# Redesigning an antibody interface with toxin CcdB

The starting design is an antibody Fv modelled against toxin CcdB from Acetobacteraceae.

Target sequence: MQHDLFANPSRRSRPLYPLIVALQANIVGGESEMIAPLTPVTPGTPITRLLPIVEHGGGRYAVMFPLMTNLSARLLRHPVGSIAHYRDDLTRALDWLFFGI

Starting design: VH: EVQLVESGGGLVQPGGSLRLSCVASGFSIGSNNMNWVRQAPGKGLEWLSYIDKDGGDIYYADSVKGRFTISRDNAKNSMYLQMNSLRAEDTAVYYCVRRDDNLFSVNENDQPESWGQGTLVTVSS VL: DIVMTQSPLSLPVTPGEPASISCRSSQSVIYLANNLLDWYLQKPGQSPQLLIYLAILHASGVPDRFSGSGSGTDFTLKISRVEAEDVGVYYCMQGRSPYTFGQGTRLEIK

Backbone model:
């Protein structure tokens, strides 16, 4: 499940964040899952390590690490893809967020 | 039903003080950031003050800084605005505003923002 | 402080016709790729109510005829078909500190 993409289960924010990515290592488990939302890239999207750019389904998205949160794992049932091949970019974003390097 | 009810408005002389209260019902303010906004008669909206859910971050508009003090008591489900050194230009309807910053809520009944009905403060000789 | 400028300030509209309100900020309201720009409606005798937030998201219960667009400094609220209940004053607000509102746009049925 780590690095799997899901449709955003929240109707409140889905128009702005159509996708979310699961970030927890699969061995951690539990009833909640750490996620980051994805938003389509626009001319206003900042270029920063905190917002890695990924491709999915012919579109480009920024992974919004500063908006990381948790959801009930029950809401993450139907993956729509994976960004595991961006693992290095995702790890660098976490290093920057938590260590400020 | 979710409600915010302001009270404590009234007529006061310049230089006077008032304490406004905002009481929430139908939800707990402990998970919400709270704000005061005012509207002078016939005028637009002015943001006055913010307090985060645990009271750690507090901000004021320059127009009221040093005269107004925001506070909250989550156990009483209440927020307050202490207004000192009141002036004629402080005459306005004062609104209590709750903002919910959880963009990933799946509860479709949750509102991202709620406003009270307002309480009138008149500062006049 | 970020100055918010609305246009027009008065908007008479025939029922059933579209309406458009512009809001321009003196500097970018983007924070972490989000446009911190909200739209409010204050109906006569009522408190303001949130219509649109983060430039494009609907508050609960807001009809689909309302839509927000724009980015950075230029924003638009559109009503595809104005109804009698849409009468009131519309405000934009930027959510970067300190929060500031536009002057308001009074929408009236002519």
């Amino acid at each position: 499940m780590q690095h799997d993409l899901f449709a955003n289960p929240s109707r409140r924010s889905r128009p702005l964040y159509p996708l979310i990515v699961a970030l927890q290592a699969n061995i951690v488990g539990g009833e909640s899952e750490m996620i980051a939302p994805l938003t389509p890239v626009t001319p206003g999207t900042p270029i920063t390590r905190l917002l890695p750019i990924v491709e999915h389904g012919g579109g480009r998205y920024a992974v919004m690490f500063p908006l990381m949160t948790n959801l009930s794992a029950r809401l993450l049932r139907h993956p729509v893809g994976s960004i595991a091949h961006y693992r290095d970019d995702l790890t660098r974003a976490l290093d920057w967020l938590f260590f400020g390097i | 039903e979710v409600q915010l009810v302001e009270s404590g408005g009234g007529l006061v002389q310049p230089g006077g003080s008032l304490r406004l209260s905002c009481v929430a019902s139908g939800f707990s303010i402990g998970s919400n950031n709270m704000n005061w906004v005012r509207q002078a008669p016939g005028k637009g909206l002015e943001w006055l003050s913010y307090i985060d859910k645990d009271g750690g971050d507090i901000y004021y508009a320059d127009s009221v800084k040093g005269r107004f003090t925001i506070s909250r008591d989550n156990a009483k489900n209440s927020m307050y605005l202490q207004m000192n050194s009141l002036r004629a230009e402080d005459t306005a309807v004062y609104y209590c505003v709750r903002r919910d910053d959880n963009l990933f809520s799946v509860n479709e009944n949750d509102q991202p923002e709620s406003w009270g009905q307002g309480t009138l403060v008149t500062v006049s000789s | 402080d970020i100055v918010m400028t609305q246009s027009p300030l008065s908007l008479p509209v025939t029922p059933g016709e579209p309406a458009s309100i512009s809001c321009r900020s003196s500097q970018s309201v983007i924070y972490l790729a989000n446009n911190l720009l909200d739209w409010y409606l204050q109906k006569p005798g009522q408190s303001p109510q949130l219509l649109i937030y983060l430039a494009i998201l609907h508050a609960s219960g807001v009809p689909d005829r309302f839509s927000g667009s724009g980015s950075g400094t230029d924003f638009t609220l559109k009503i595809s078909r104005v109804e009698a209940e849409d009468v009131g004053v519309y405000y934009c607000m930027q959510g970067r500190s300190p929060y500031t509102f536009g002057q308001g746009t009074r929408l009236e049925i002519k």

Residues are numbered sequentially along each chain, not by an antibody scheme. Nothing here is tested at the bench: all structures and effects on binding are computed.

Heavy-chain CDR-H3 runs along the target loop at S10 to S13, making backbone hydrogen bonds. Heavy-chain D100 and E108 form salt bridges with target R12 and R11 respectively, while heavy-chain F104 rests against target N8, Y17, P37 and T69. Light-chain CDR-L1 meets target Y17, M64 and P66, and CDR-L2 covers the target's helical P15 and L16.

Each trial is made on the working design, the best so far, and compared with it.

## 1. Light-chain L57Y

Light-chain L57, in CDR-L2, lies against target S13, P15 and L16. With tyrosine there, predicted engagement fades sharply. The variant cannot be placed reliably on the target; the larger ring may not fit where leucine does.

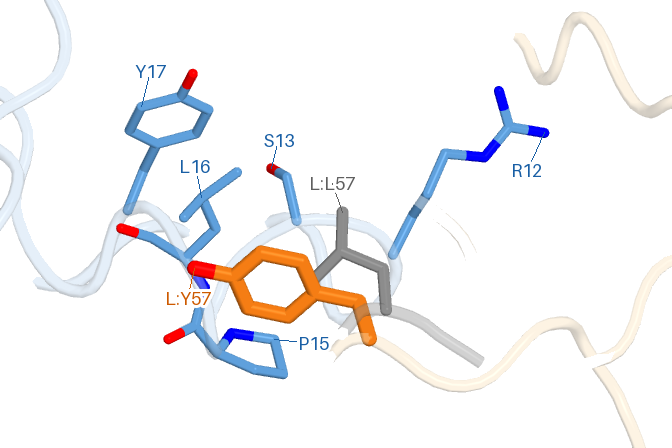
Light-chain L57Y laid onto the earlier pose, with the old side chain gray, the new one orange and target R12, S13, P15, L16 and Y17 blue. Each close-up shows one of several predicted models, with close polar atoms joined by dashes; the text counts only contacts that most of the models share.

## 2. Heavy-chain P112L

Heavy-chain P112, in CDR-H3, only grazes target R12. Leucine brings essentially no change in predicted binding, so proline stays. The contact remains marginal, which probably explains the tolerance.

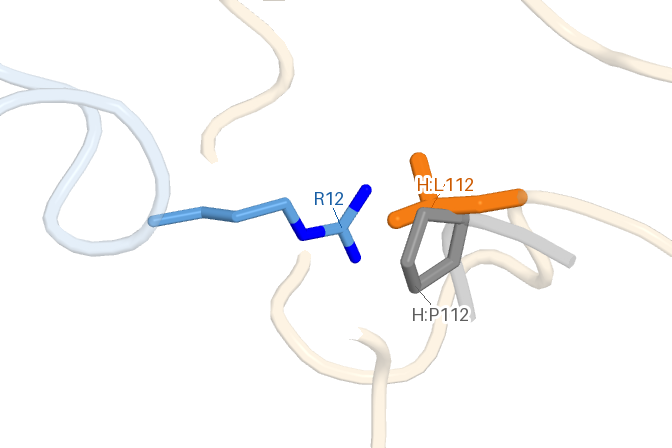
Heavy-chain P112L with target R12.

## 3. Heavy-chain S105P

Heavy-chain S105, in CDR-H3, makes a backbone hydrogen bond to target S10. By the model's reckoning, the proline variant is a stronger binder, and it becomes the working design.

Proline sits against target S13 and hydrogen-bonds to it through the backbone. Heavy-chain L103 trades its backbone bond to target S13 for one to Y17 and gains contact with L67. Heavy-chain F104 exchanges target N8 for I35, and heavy-chain V106 leaves target P9. Proline restricts the backbone and may favor a loop shape that reaches more hydrophobic surface.

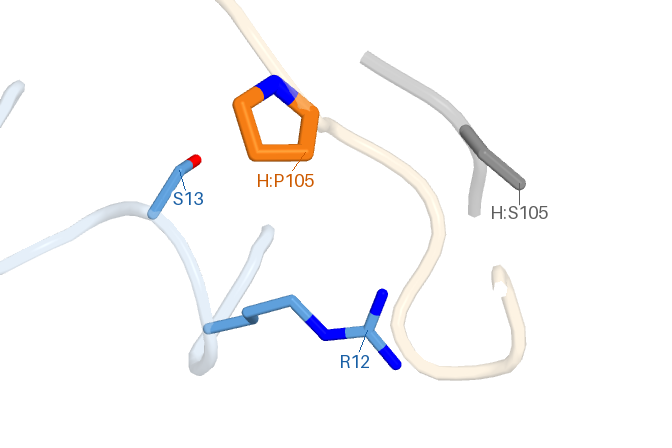
Heavy-chain S105P with target R12 and S13, the old binder laid onto the new pose.

## 4. Heavy-chain L103I and light-chain N34F

Heavy-chain L103 touches target L67 and bonds through its backbone to target Y17. Light-chain N34, in CDR-L1, also hydrogen-bonds to that tyrosine. With isoleucine and phenylalanine in their places, modelled affinity comes out far behind. No dependable pose emerges, and this trial alone cannot separate the two effects.

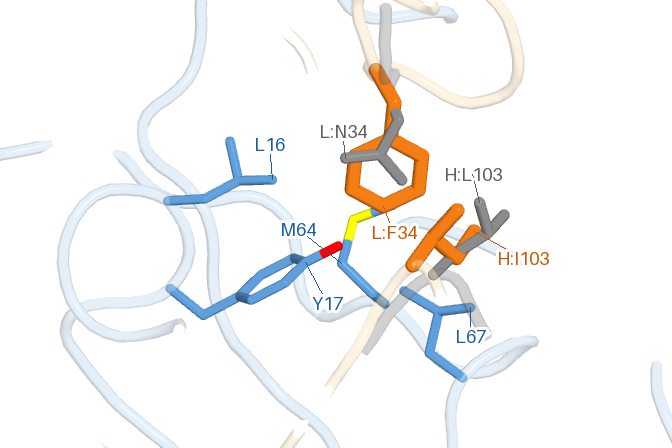
Heavy-chain L103I and light-chain N34F with target L16, Y17, M64 and L67.

## 5. Heavy-chain L103I

Here only heavy-chain L103, the partner of target Y17 and L67, changes. Engagement is expected to weaken, so leucine stays.

Isoleucine still touches target L67 but loses the bond to Y17. Heavy-chain E108 loses a backbone bond to target R12, although heavy-chain F104 gains target I20. Branching next to the backbone may distort the loop. The loss is smaller than in trial 4, suggesting that light-chain N34F adds harm there.

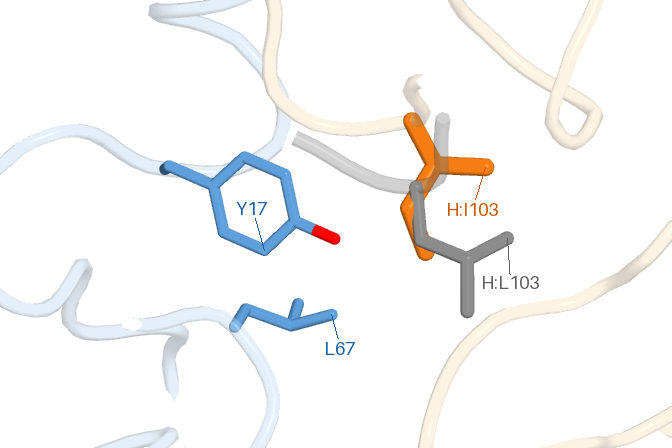
Heavy-chain L103I with target Y17 and L67.

## 6. Light-chain I30L

Light-chain I30, in CDR-L1, rests on target G44. The computed change in binding for leucine is negligible, and isoleucine stays. Leucine makes the same contact, so either shape seems to serve.

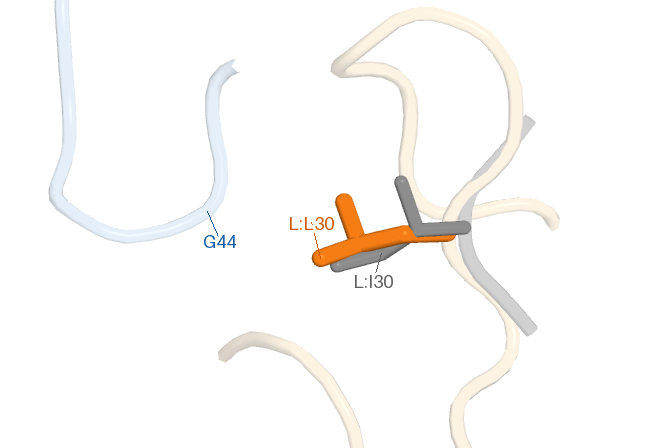
Light-chain I30L with target G44.

## 7. Light-chain L32I

Light-chain L32, also in CDR-L1, lies against target P66. The model rates the isoleucine variant about as good a binder as the working design, which is unchanged. Isoleucine covers the same proline, apparently supplying equivalent nonpolar surface.

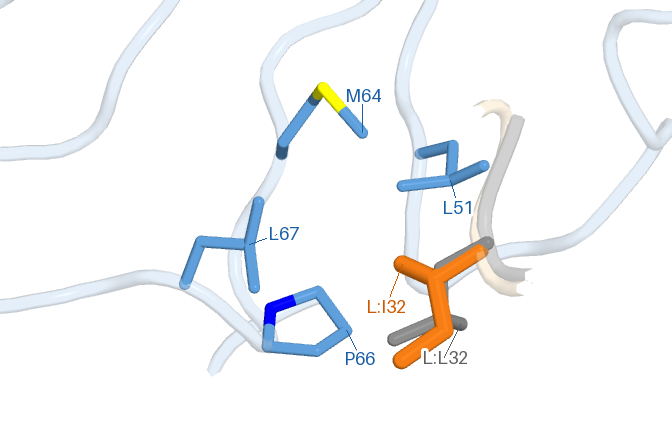
Light-chain L32I with target L51, M64, P66 and L67.

## 8. Light-chain I56L

Light-chain I56, in CDR-L2, contacts target P15 and L16. With leucine, predicted affinity comes out about even, and isoleucine stays. Leucine only brushes those residues, suggesting that close packing here is not essential.

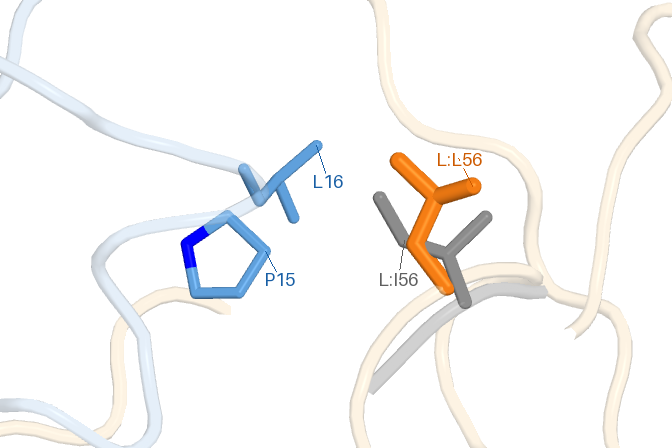
Light-chain I56L with target P15 and L16.

## 9. Light-chain L54K

Light-chain L54, in CDR-L2, leans on target L16. With lysine, modelled engagement falls steeply. Lysine still reaches target L16, so the contacts alone do not explain the loss. A likely cost is holding a charge against a hydrophobic surface.

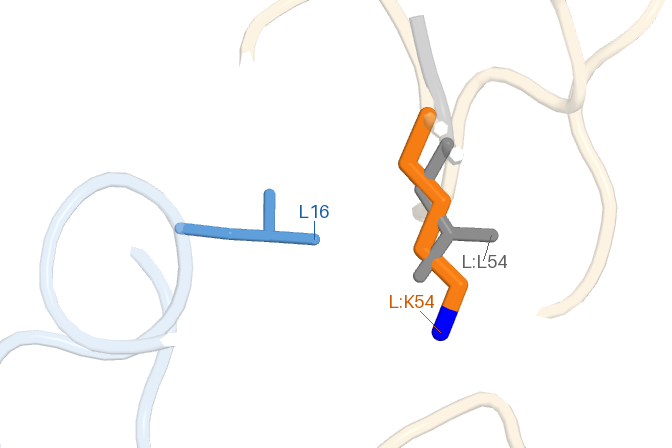
Light-chain L54K with target L16.

## 10. Light-chain N34L

Light-chain N34 hydrogen-bonds to target Y17. For leucine, the prediction is an increase in binding, and the change joins the working design.

Leucine nestles against target L16, Y17 and M64. Heavy-chain P105 gains a backbone bond to target S10, and heavy-chain V106 regains target P9, while heavy-chain E108 and D110 lose backbone bonds to target R12. Filling this hydrophobic patch with a medium-sized side chain appears to outweigh the lost bonds.

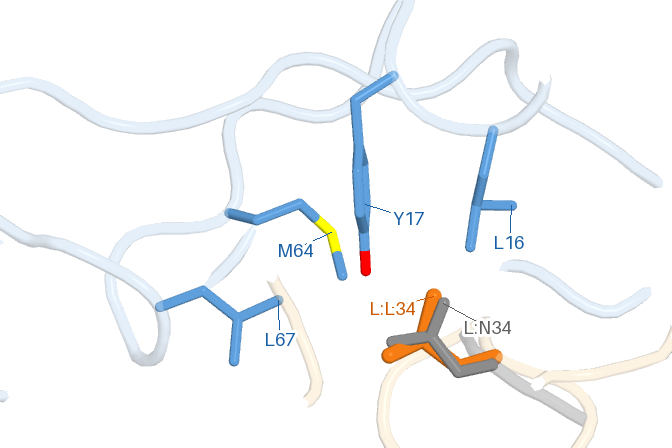
Light-chain N34L with target L16, Y17, M64 and L67.

## 11. Heavy-chain P105S and V106T

Heavy-chain P105 makes backbone bonds to target S10 and S13, and its neighbor V106 touches target P9 and L71. By the model's estimate, the serine and threonine variant is a much weaker binder.

Serine keeps only the bond to target S10, and threonine touches target P9 and S10. Several starting contacts return, including the salt bridge from heavy-chain D100 to target R12. Heavy-chain L103 loses target Y17 and L67, and heavy-chain F104 loses target I35. This resembles trial 3 in reverse, though threonine's share is not isolated.

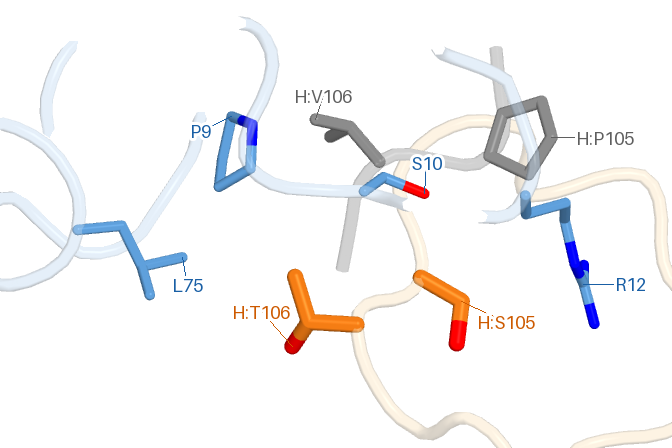
Heavy-chain P105S and V106T with target P9, S10, R12 and L75, the old binder laid onto the new pose.

## 12. Heavy-chain V106L and E113D

Heavy-chain V106 contacts target P9 and L71, while heavy-chain E113, further along CDR-H3, has no lasting target contact. With leucine and aspartate, computed affinity comes out ahead, and both changes carry forward.

Leucine replaces valine's packing with a backbone bond to target S10, and aspartate finds no steady target partner. Heavy-chain E108 and D110 recover their backbone bonds to target R12. The loop may be better seated, but neither change can be credited alone.

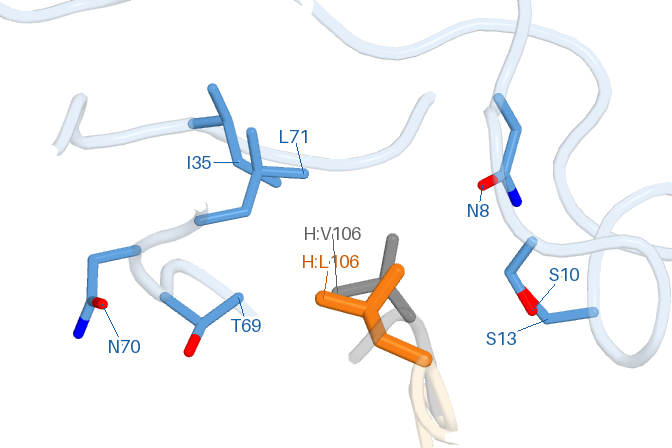
Heavy-chain V106L with target N8, S10, S13, I35, T69, N70 and L71.

## 13. Heavy-chain N107S

Heavy-chain N107, in CDR-H3, skims target R12. With serine, engagement is predicted to hold steady, and asparagine stays. Serine is just as peripheral, so neither side chain seems to contribute much.

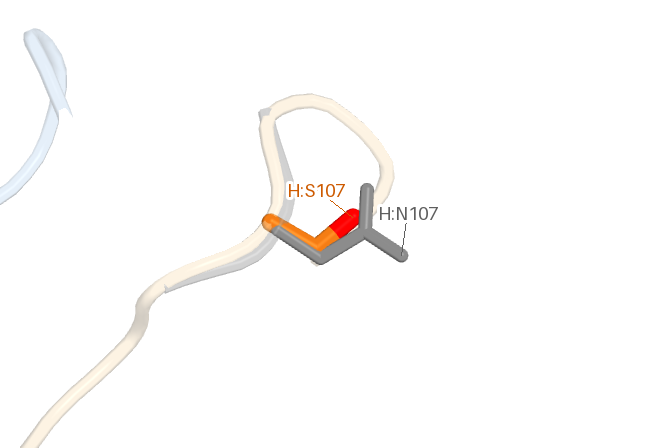
Heavy-chain N107S, with no target residue close enough to draw.

## 14. Light-chain S97H

Light-chain S97, in CDR-L3, makes no persistent contact with the target. Histidine produces no appreciable shift in predicted binding and is not adopted. It also lacks a steady contact, consistent with a position outside the interface.

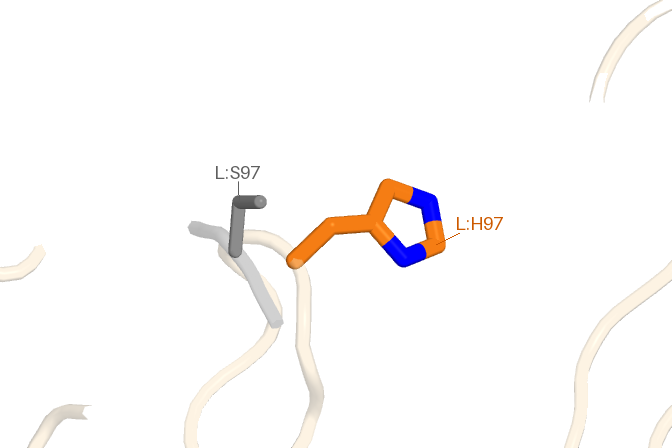
Light-chain S97H, with no target residue near enough to show.

## 15. Light-chain L34Y

Light-chain L34 sits against target L16, Y17 and M64. The model judges the tyrosine variant a far weaker binder, so leucine stays. Tyrosine keeps target Y17 and M64 but exchanges L16 for L67. Its ring is probably too bulky or rigid for the site, which would also fit the phenylalanine variant in trial 4.

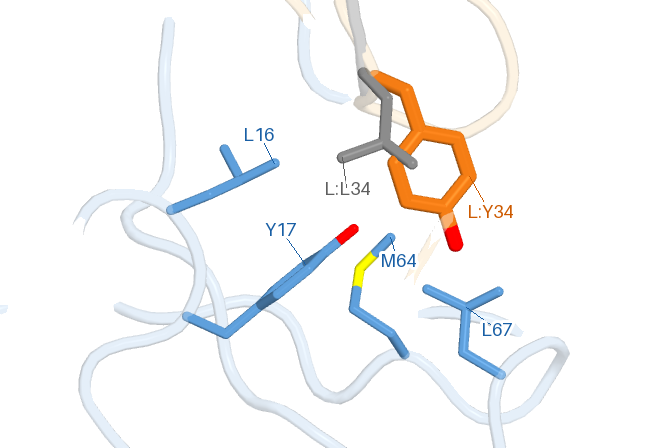
Light-chain L34Y with target L16, Y17, M64 and L67.

## 16. Heavy-chain N107S and Q111E

In CDR-H3, heavy-chain N107 grazes target R12, and heavy-chain Q111 has no regular target partner. With serine and glutamate, predicted affinity comes out roughly level, and neither is kept. Both only brush target R12, and the added negative charge forms no salt bridge with it.

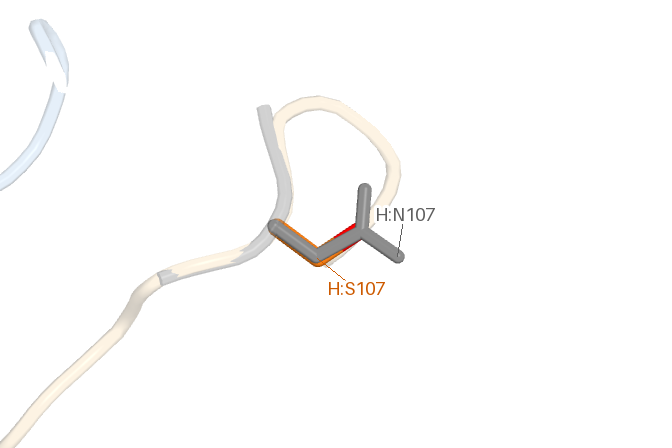
Heavy-chain N107S, with no target residue within drawing distance.

## 17. Heavy-chain D110E

Heavy-chain D110, in CDR-H3, makes a backbone hydrogen bond to target R12. With glutamate, engagement is expected to remain steady, and aspartate stays. The bond persists, plausibly because a backbone contact depends little on side-chain length.

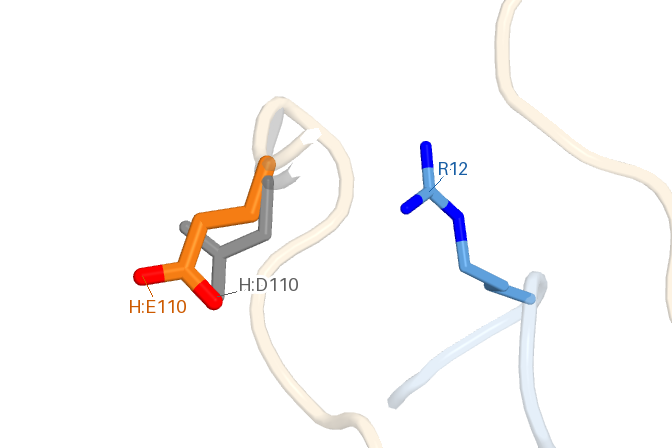
Heavy-chain D110E with target R12.

## The final design

The best design is that of trial 12, carrying heavy-chain S105P, V106L and E113D with light-chain N34L. It is predicted to bind far better than the starting design, and its interface is modelled with confidence.

Final design: VH: EVQLVESGGGLVQPGGSLRLSCVASGFSIGSNNMNWVRQAPGKGLEWLSYIDKDGGDIYYADSVKGRFTISRDNAKNSMYLQMNSLRAEDTAVYYCVRRDDNLFPLNENDQPDSWGQGTLVTVSS VL: DIVMTQSPLSLPVTPGEPASISCRSSQSVIYLALNLLDWYLQKPGQSPQLLIYLAILHASGVPDRFSGSGSGTDFTLKISRVEAEDVGVYYCMQGRSPYTFGQGTRLEIK

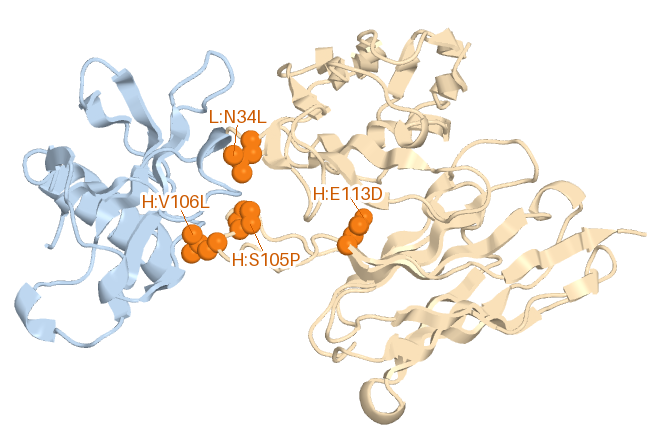
The final complex, with the target pale blue, the binder pale orange and side chains that differ from the start as orange spheres.

## What this target wants from a binder

The predictions favor a CDR-H3 that follows target S10 to S13 with hydrogen bonds, from heavy-chain positions 105, 106, 108 and 110, while reaching the hydrophobic surface nearby. Proline suits heavy-chain 105, and leucine is preferred to isoleucine at 103. Heavy-chain F104, never varied, lays its ring against target Y17, I35, P37, L67 and T69. Heavy-chain L106 and D113 are supported only as a pair.

On the light chain, the predictions favor medium-sized aliphatic side chains around target P15, L16, Y17 and M64, especially leucine at light-chain 34, 54 and 57. Light-chain 30, 32 and 56 accept either leucine or isoleucine.

They argue against aromatic rings at light-chain 34, tyrosine at 57, lysine at 54, and the serine and threonine pair at heavy-chain 105 and 106. The changes tried at the margins, at heavy-chain 107, 111 and 112 and light-chain 97, offer no clear predicted gain.